# Shaping a nanobody around a sulfurtransferase arginine

A positively charged arginine sits in a helix on the surface of our target, with greasy side chains and polar loops around it. The target is a rhodanese-related sulfurtransferase from Lishizhenia, possibly a single domain of it, and the binder is a nanobody. Every structure and binding effect here is inferred by computation, not observed.

Target sequence: MGLLQKLFGPKTDFQALKDKGAILLDVRNPGEVKSAGIKAAINIPLQNLSSKEITKLKSKNKPVVCVCASGVRSNMAKSKLKAAGIDAYNGGAWSRMKPYFG

Starting nanobody: QVQLQESGGGLVQPGGSLRLSCAASGRTGIVLAASWFRQAPGKEREFVAVALVIDGSTFYADSVQGRFTVSRDDAKNTVYLQMNSLKPEDTAVYYCAIDVLTYSGEYYDYWGQGTQVTVSA

Folding the sequences together gives this model.
């Protein structure tokens, strides 16, 4: 049974995360975000999600919801953030987060 | 630069089978994952299946677990979705996507234009 099924299936209460002040992190490249995205999101392309950027995110002391186009990049981002001690979640495709963040 | 072409869709009876193909052409870079998504009329696009290249793992949406199998043929640069025991609820346009690390070091994904699958009596 798949880790990605948990990432896309029922059960993360994204409204609750938004209510706790969660940061929306869009890990797509800038051209993708420019054409369509959620304005409230912080955009850091996955390849640029360095330890310096992660430290900045951690200092905000808030949950982080990661999004991208397919959910694959955002799953990788979530794993990197969790390894650094951040309360991170995979929101999958960015458009899924519109009801909560945008 | 990179093009994905789905094929194999069509009309099938409940309980039937279809095999979808998605052929990638062009300079993809390093393929990290190949995925299938679907979109039924009036619904949002939803995840169906993914094959991870690094370790060969596959993952499926609960609604298709045990009925669908994703696989890859690296020599043909093609990913497949074998769909068995099809139900009317599987009716949708099916899209393939590949997630890559480009030769310039960027993560990106490419999407096909979709193929229609219709399951009806």
């Amino acid at each position: 049974m798949g880790l990605l099924q948990k990432l896309f299936g029922p059960k993360t209460d994204f409204q609750a995360l938004k209510d706790k002040g969660a940061i929306l992190l869009d890990v797509r490249n800038p051209g993708e975000v420019k054409s369509a995205g959620i304005k409230a999101a912080i955009n850091i392309p996955l390849q640029n999600l360095s330890s310096k950027e992660i430290t900045k995110l951690k200092s905000k002391n808030k949950p982080v919801v990661c999004v991208c186009a397919s959910g694959v990049r955002s799953n990788m981002a979530k794993s990197k953030l969790k390894a650094a001690g951040i309360d991170a979640y995979n929101g999958g495709a960015w458009s899924r987060m519109k009801p909560y963040f945008g | 630069q990179v093009q994905l072409q789905e094929s194999g869709g069509g009309l099938v009876q409940p309980g039937g089978s279809l095999r979808l193909s998605c052929a990638a052409s062009g300079r993809t870079g390093i393929v990290l994952a190949a995925s299938w998504f679907r979109q039924a009329p009036g619904k949002e696009r939803e995840f169906v299946a993914v094959a991870l290249v690094i370790d060969g793992s596959t993952f499926y949406a609960d609604s298709v677990q045990g009925r669908f199998t994703v696989s890859r043929d690296d020599a043909k640069n093609t990913v497949y979705l074998q769909m068995n025991s099809l139900k009317p609820e599987d009716t949708a346009v099916y899209y393939c996507a590949i997630d890559v690390l480009t030769y310039s070091g960027e993560y990106y994904d490419y999407w096909g234009q979709g193929t229609q699958v219709t399951v009806s009596a």

Numbering runs sequentially along each chain, without an antibody scheme. All mutations are in the binder, and each mutant is built on and compared with the current lead, the best design so far.

## CDR3 and the target's Arg73

Would you expect L32M+F59I+Y107V to destabilise the modelled complex? Leu32 in CDR1 has no steady contact, and Phe59 in CDR2 rests on the target's Gly2, Leu3 and Leu4. Tyr107 in CDR3 packs against target Leu46, Gln47, Arg73 and Met76, and makes backbone hydrogen bonds to Asn29, Gln47 and Arg73.

Result: No, the complex is likely stabilised, and this becomes the current lead. The pose shifts: Met32 reaches target Met76, Ile59 grazes Asn75, and binder Asp99 gains a salt bridge to Arg73. Val107 keeps the backbone bonds, which evidently need no aromatic ring. No single mutation can take the credit.

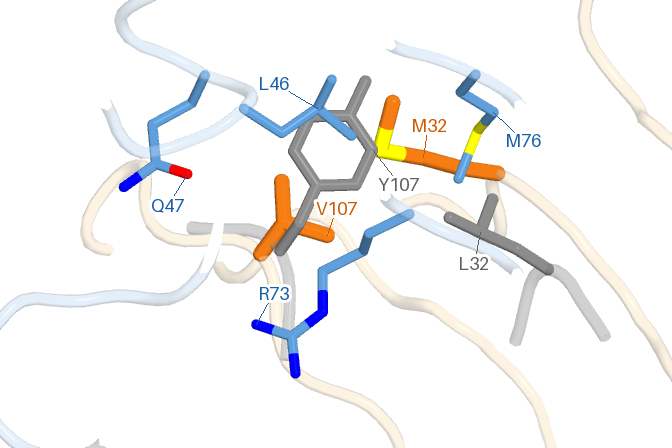
Y107V and L32M by target Leu46, Gln47, Arg73 and Met76, with old side chains gray, new ones orange and target residues blue. Each close-up shows one of several predicted models, with close polar atoms joined by dashes; the discussion ignores those that don't recur across predictions.

Would D109E change predicted binding? Asp109 in CDR3 forms a salt bridge with target Arg73 but lies near the like-charged target Glu32.

Result: Yes, binding is predicted to be far weaker, with no reliable pose. The charge is unchanged, so the extra length may be a poor fit in this lead, where Asp99 also engages Arg73.

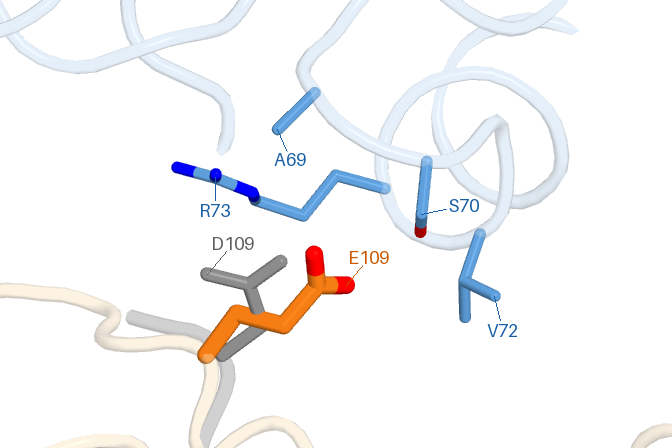
D109E, overlaid on the lead's pose, by target Ala69, Ser70, Val72 and Arg73.

Does A33T+D99I+Y108F make the binder less sticky in the model? Ala33 brushes target Val72 and Met76, Asp99 touches Val72 and pairs with Arg73, and Tyr108 leans on Asn29.

Result: Yes, it is predicted to be much less sticky, and its placement is uncertain. Isoleucine cannot keep the salt bridge, but the other mutations may share the blame.

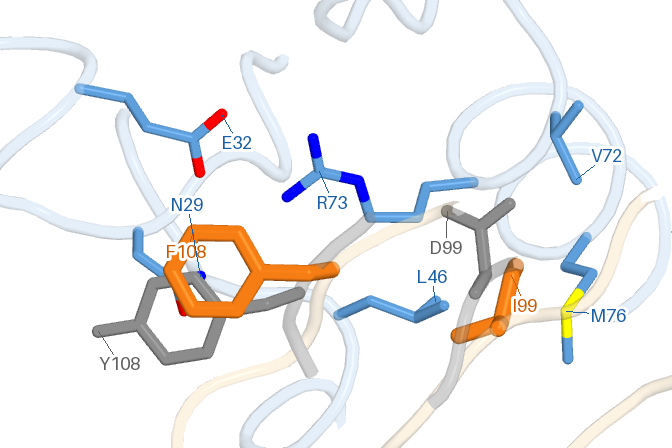
D99I and Y108F with target Asn29, Glu32, Leu46, Val72, Arg73 and Met76.

Is E106N+V107E+Y108L a predicted gain in affinity? Glu106 skims target Asn29 and Gln47. Val107 supplies the backbone bonds and packs on Gln47 and Arg73, while Tyr108 meets Asn29.

Result: No, predicted affinity falls sharply, and no convincing pose emerges. One possible cause is the cost of shielding a charged Glu107 from water.

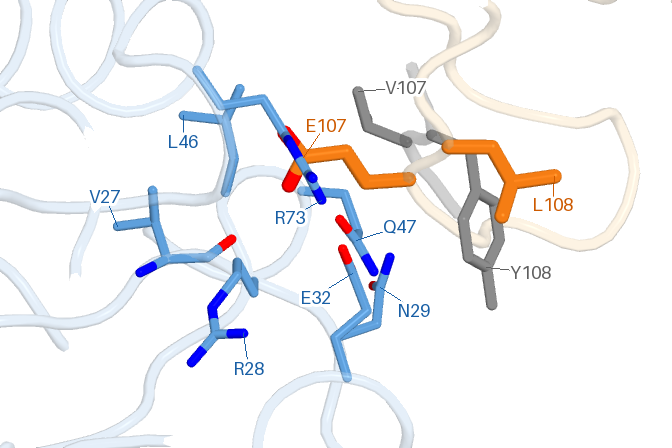
V107E and Y108L, overlaid on the lead's pose, near target Asn29, Leu46, Gln47 and Arg73.

Would you expect I59H+V107D+Y108L to destabilise the modelled complex? Ile59 only grazes target Asn75, while Val107 sits against Gln47 and Arg73, and Tyr108 against Asn29.

Result: Yes, it is likely much less stable, with no dependable pose. An acid at 107 is again suspect, despite the nearby arginine, though both acidic mutants also carry Y108L.

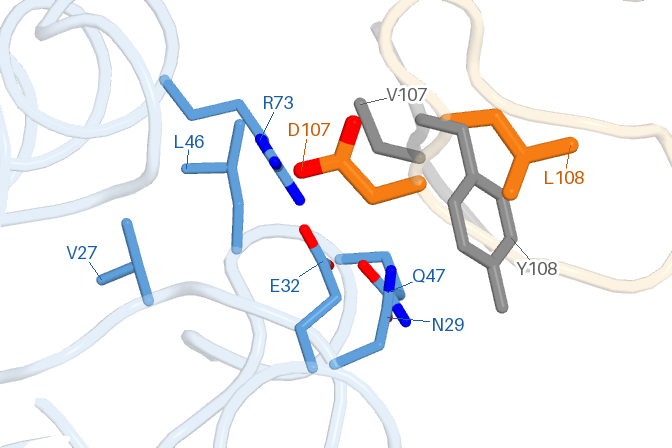
V107D and Y108L, overlaid on the lead's pose, near target Asn29, Leu46, Gln47 and Arg73.

Would D99N alone alter predicted binding? Asp99 contacts target Val72 and forms a salt bridge with Arg73.

Result: Yes, binding is predicted to be far weaker, and the pose is unresolved. Asparagine probably gives up the salt bridge while keeping a polar group that is costly to bury beside Val72.

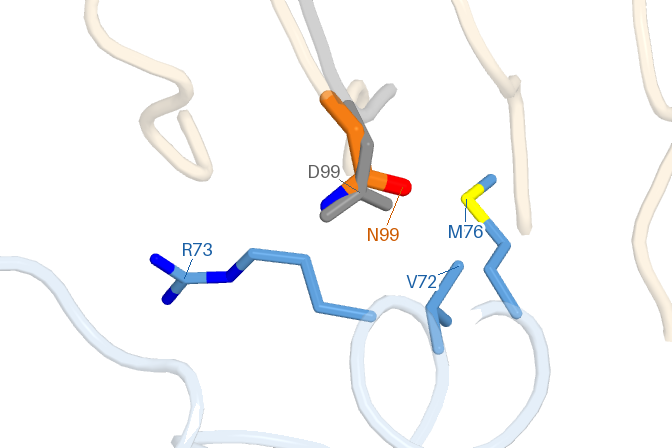
D99N with target Val72, Arg73 and Met76.

## The helix face from Val72 to Met76

Does L52N+Y103G+Y108R make the binder less sticky in the model? Leu52 in CDR2 lightly touches target Asn75 and Met76, Tyr103 has no steady partner, and Tyr108 rests on Asn29.

Result: Yes, it is predicted to be far less sticky, with no trustworthy pose. Glycine might loosen CDR3, or Arg108 might repel target Arg73, but the contacts do not settle it.

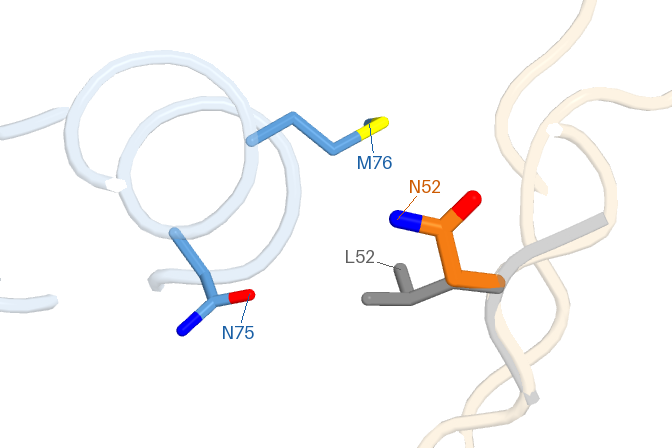
L52N, overlaid on the lead's pose, beside target Asn75 and Met76.

Is S35K expected to improve affinity? The small Ser35 in CDR1 just reaches target Val72.

Result: No, predicted affinity drops steeply, and the binder cannot be placed with confidence. A long, charged lysine probably has too little room beside this hydrophobic residue.

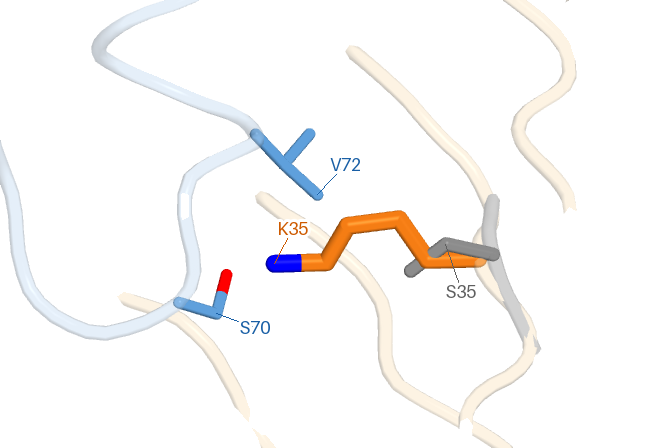
S35K, overlaid on the lead's pose, near target Ser70 and Val72.

Would you expect D55N+D99V+D109E to destabilise the modelled complex? Asp55 has no steady contact. Asp99 and Asp109 both form salt bridges with target Arg73; the former also touches Val72, and the latter lies near target Glu32.

Result: No, the complex is likely stabilised, and all three mutations join the current lead. Val99 packs against target Val72, Arg73 and Met76, Glu109 hydrogen-bonds to Ser70, and Asn55 stays clear. Both salt bridges go, as does Val107's backbone bond to Arg73. Hydrophobic packing plausibly compensates. Since D109E fared badly alone, its effect depends on context, perhaps on removing the acid at 99.

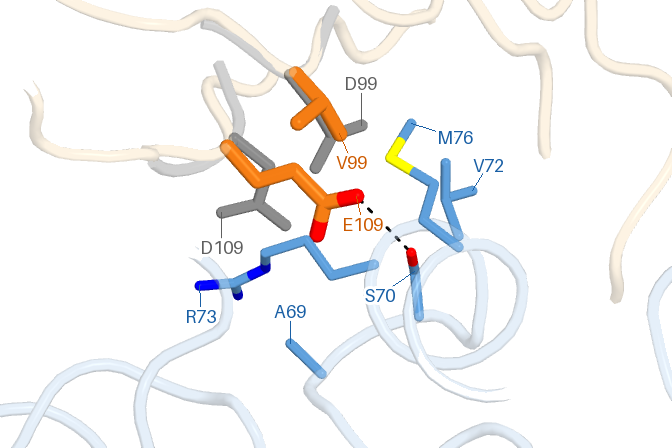
D99V and D109E with target Ala69, Ser70, Val72, Arg73 and Met76.

Would I59F+V99E+E106S change predicted binding? Ile59 now lies against target Gln5, Lys6 and Leu7. Val99 covers Val72, Arg73 and Met76, and Glu106 brushes Gln47.

Result: Yes, binding is predicted to be much weaker, with no credible pose. Glu99 may spoil the hydrophobic packing and clash in charge with Glu109, though it is not tested alone.

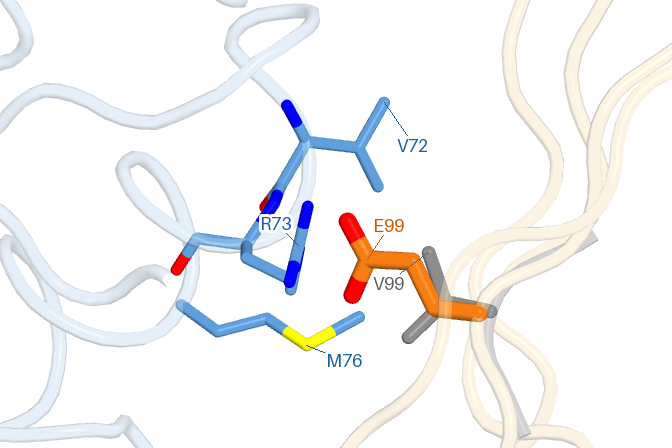
V99E, overlaid on the lead's pose, by target Val72, Arg73 and Met76.

## The target's N-terminal stretch and Ser70

Does I59F by itself make the binder less sticky in the model? Ile59 packs along target Gln5, Lys6 and Leu7.

Result: Yes, it is predicted to be less sticky. Phe59 loses those contacts and only grazes target Leu3, suggesting that a branched aliphatic chain fits this stretch better than a ring. The loss is smaller than in the previous mutant, so V99E or E106S probably added harm there.

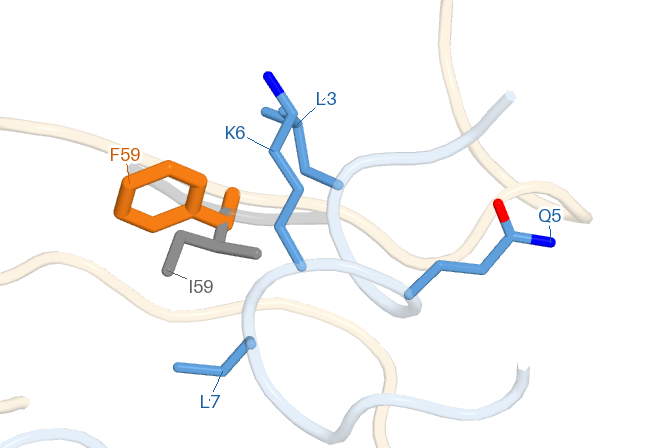
I59F with target Leu3, Gln5, Lys6 and Leu7.

Is A33M+S35V+I59S a predicted gain in affinity? Ala33 and Ser35 both skim target Val72, Ala33 also nears Met76, and Ile59 holds Gln5 through Leu7.

Result: No, predicted affinity is far lower, and the pose is in doubt. Larger CDR1 side chains may crowd the helix, while Ser59 offers little surface for packing.

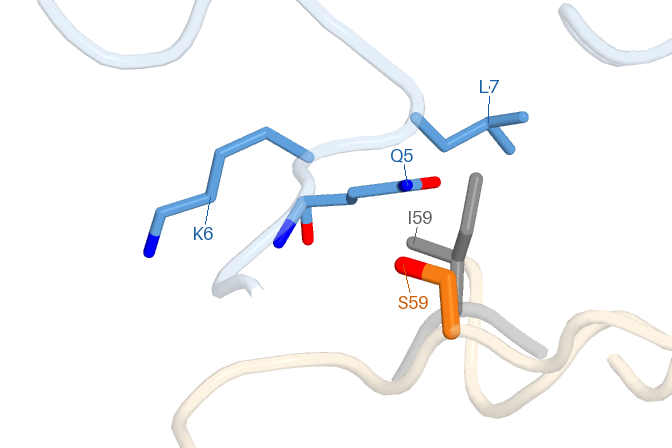
I59S, overlaid on the lead's pose, by target Gln5, Lys6 and Leu7.

Would you expect E109N to destabilise the modelled complex? Glu109 hydrogen-bonds to target Ser70.

Result: Yes, it is likely strongly destabilised, with no settled pose. Asparagine can form hydrogen bonds, but may be too short here and lacks a charge to complement target Arg73.

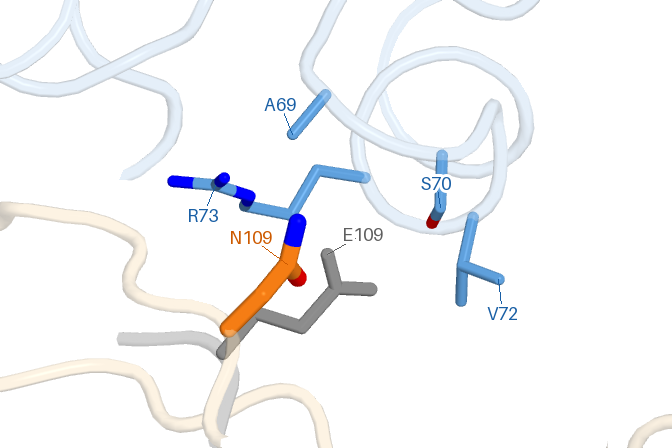
E109N, overlaid on the lead's pose, near target Ala69, Ser70, Val72 and Arg73.

## From Asn29 across to the CDR2 side

Would Y108T alter predicted binding? In the current lead, Tyr108 makes only glancing contact with target Asn29.

Result: Yes, binding is predicted to be stronger, and Thr108 is carried forward. It touches target Asn29 and Arg73 only lightly, but neighbouring Val107 regains its backbone bond to Arg73. The benefit may be indirect, with threonine helping the loop settle.

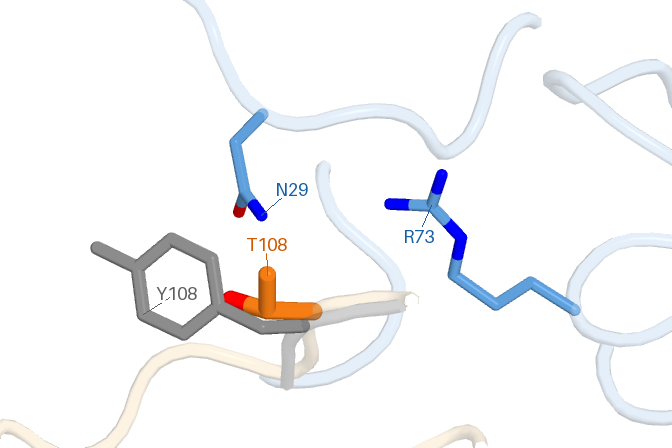
Y108T with target Asn29 and Arg73.

Does S57T+E106S+V107Y make the binder less sticky in the model? Ser57 has no steady contact, and Glu106 skims target Asn29 and Gln47. Val107 makes its backbone bonds and packs on Leu46, Gln47 and Arg73.

Result: Yes, it is predicted to be much less sticky. Thr57 and Ser106 leave their contacts unchanged. Tyr107 reaches target Met76 but loses Arg73, and binder Met32 loses Met76. The ring may be displacing Met32, although the mutations are not separated.

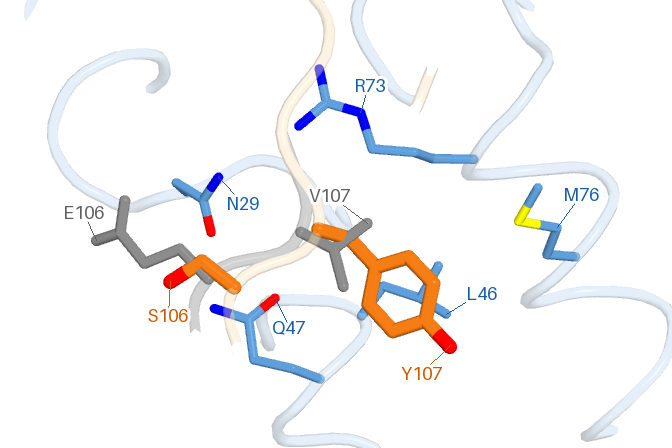
V107Y and E106S with target Asn29, Leu46, Gln47, Arg73 and Met76.

Is V50I+I59Q+T108V expected to improve affinity? Val50 brushes target Leu7 and Val72, Ile59 packs on Lys6 and Leu7, and Thr108 skims Asn29 and Arg73.

Result: No, predicted affinity falls greatly. Ile50 packs on target Val72, Gln59 hydrogen-bonds to Asn75, Val108 grazes Asn29, and Glu109 gains a salt bridge to Arg73. These gains apparently cannot offset the lost packing at 59, binder Phe47's lost contact with target Phe8, and Val107's lost backbone bond to Arg73.

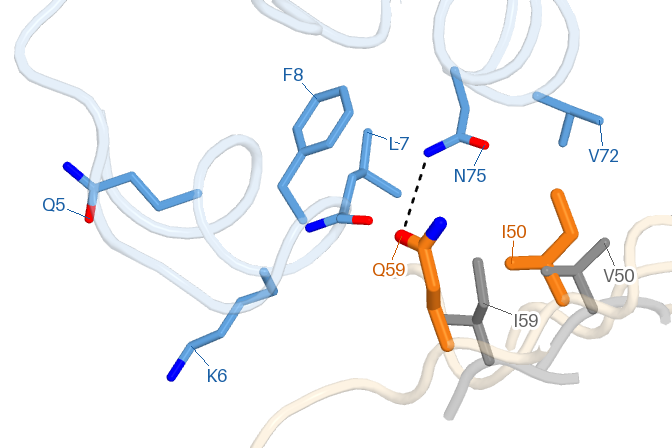
I59Q and V50I with target Gln5, Lys6, Leu7, Phe8, Val72 and Asn75.

## What this target wants

The best design carries L32M+D55N+F59I+D99V+Y107V+Y108T+D109E. It is predicted to bind far better than the starting nanobody, with a confidently modelled interface.

Final nanobody: QVQLQESGGGLVQPGGSLRLSCAASGRTGIVMAASWFRQAPGKEREFVAVALVINGSTIYADSVQGRFTVSRDDAKNTVYLQMNSLKPEDTAVYYCAIVVLTYSGEVTEYWGQGTQVTVSA

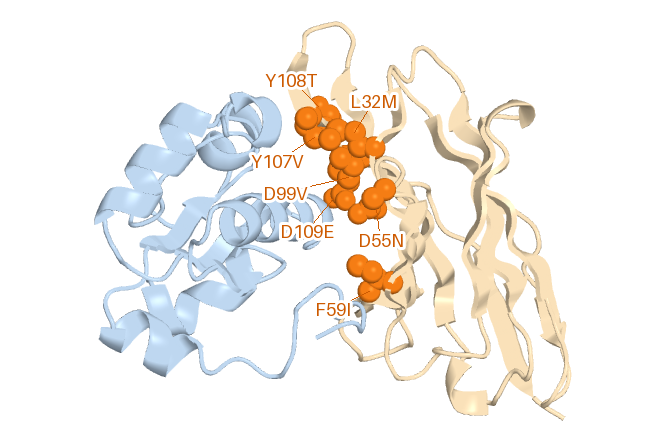
The final complex, with the target pale blue, the binder pale orange and side chains that differ from the start as orange spheres.

The predictions favor hydrophobic cover for the target's helix: Val99 against Val72, Arg73 and Met76, with binder Met32 also on Met76. They favor a compact Val107, whose backbone bonds to target Asn29, Gln47 and Arg73, and a small Thr108 beside it. Alongside Val99, position 109 prefers glutamate, which reaches target Ser70.

On the target's N-terminal stretch, the favored side chain is the aliphatic Ile59, against Lys6 and Leu7. Unchanged framework residues complete the modelled interface: Phe47 on target Leu7 and Phe8, Asp62 paired with Lys6, Phe37 on Ser70 and Val72, and Trp111 on Ser70.

The predictions argue against lysine at 35, phenylalanine at 59 and asparagine at 99 or 109. Acids or a ring at 107 and extra bulk at 33 also look unfavorable, though they appear only in combinations. Adding salt bridges to target Arg73 is no guarantee of improvement, and the best design relies on packing and a backbone hydrogen bond there.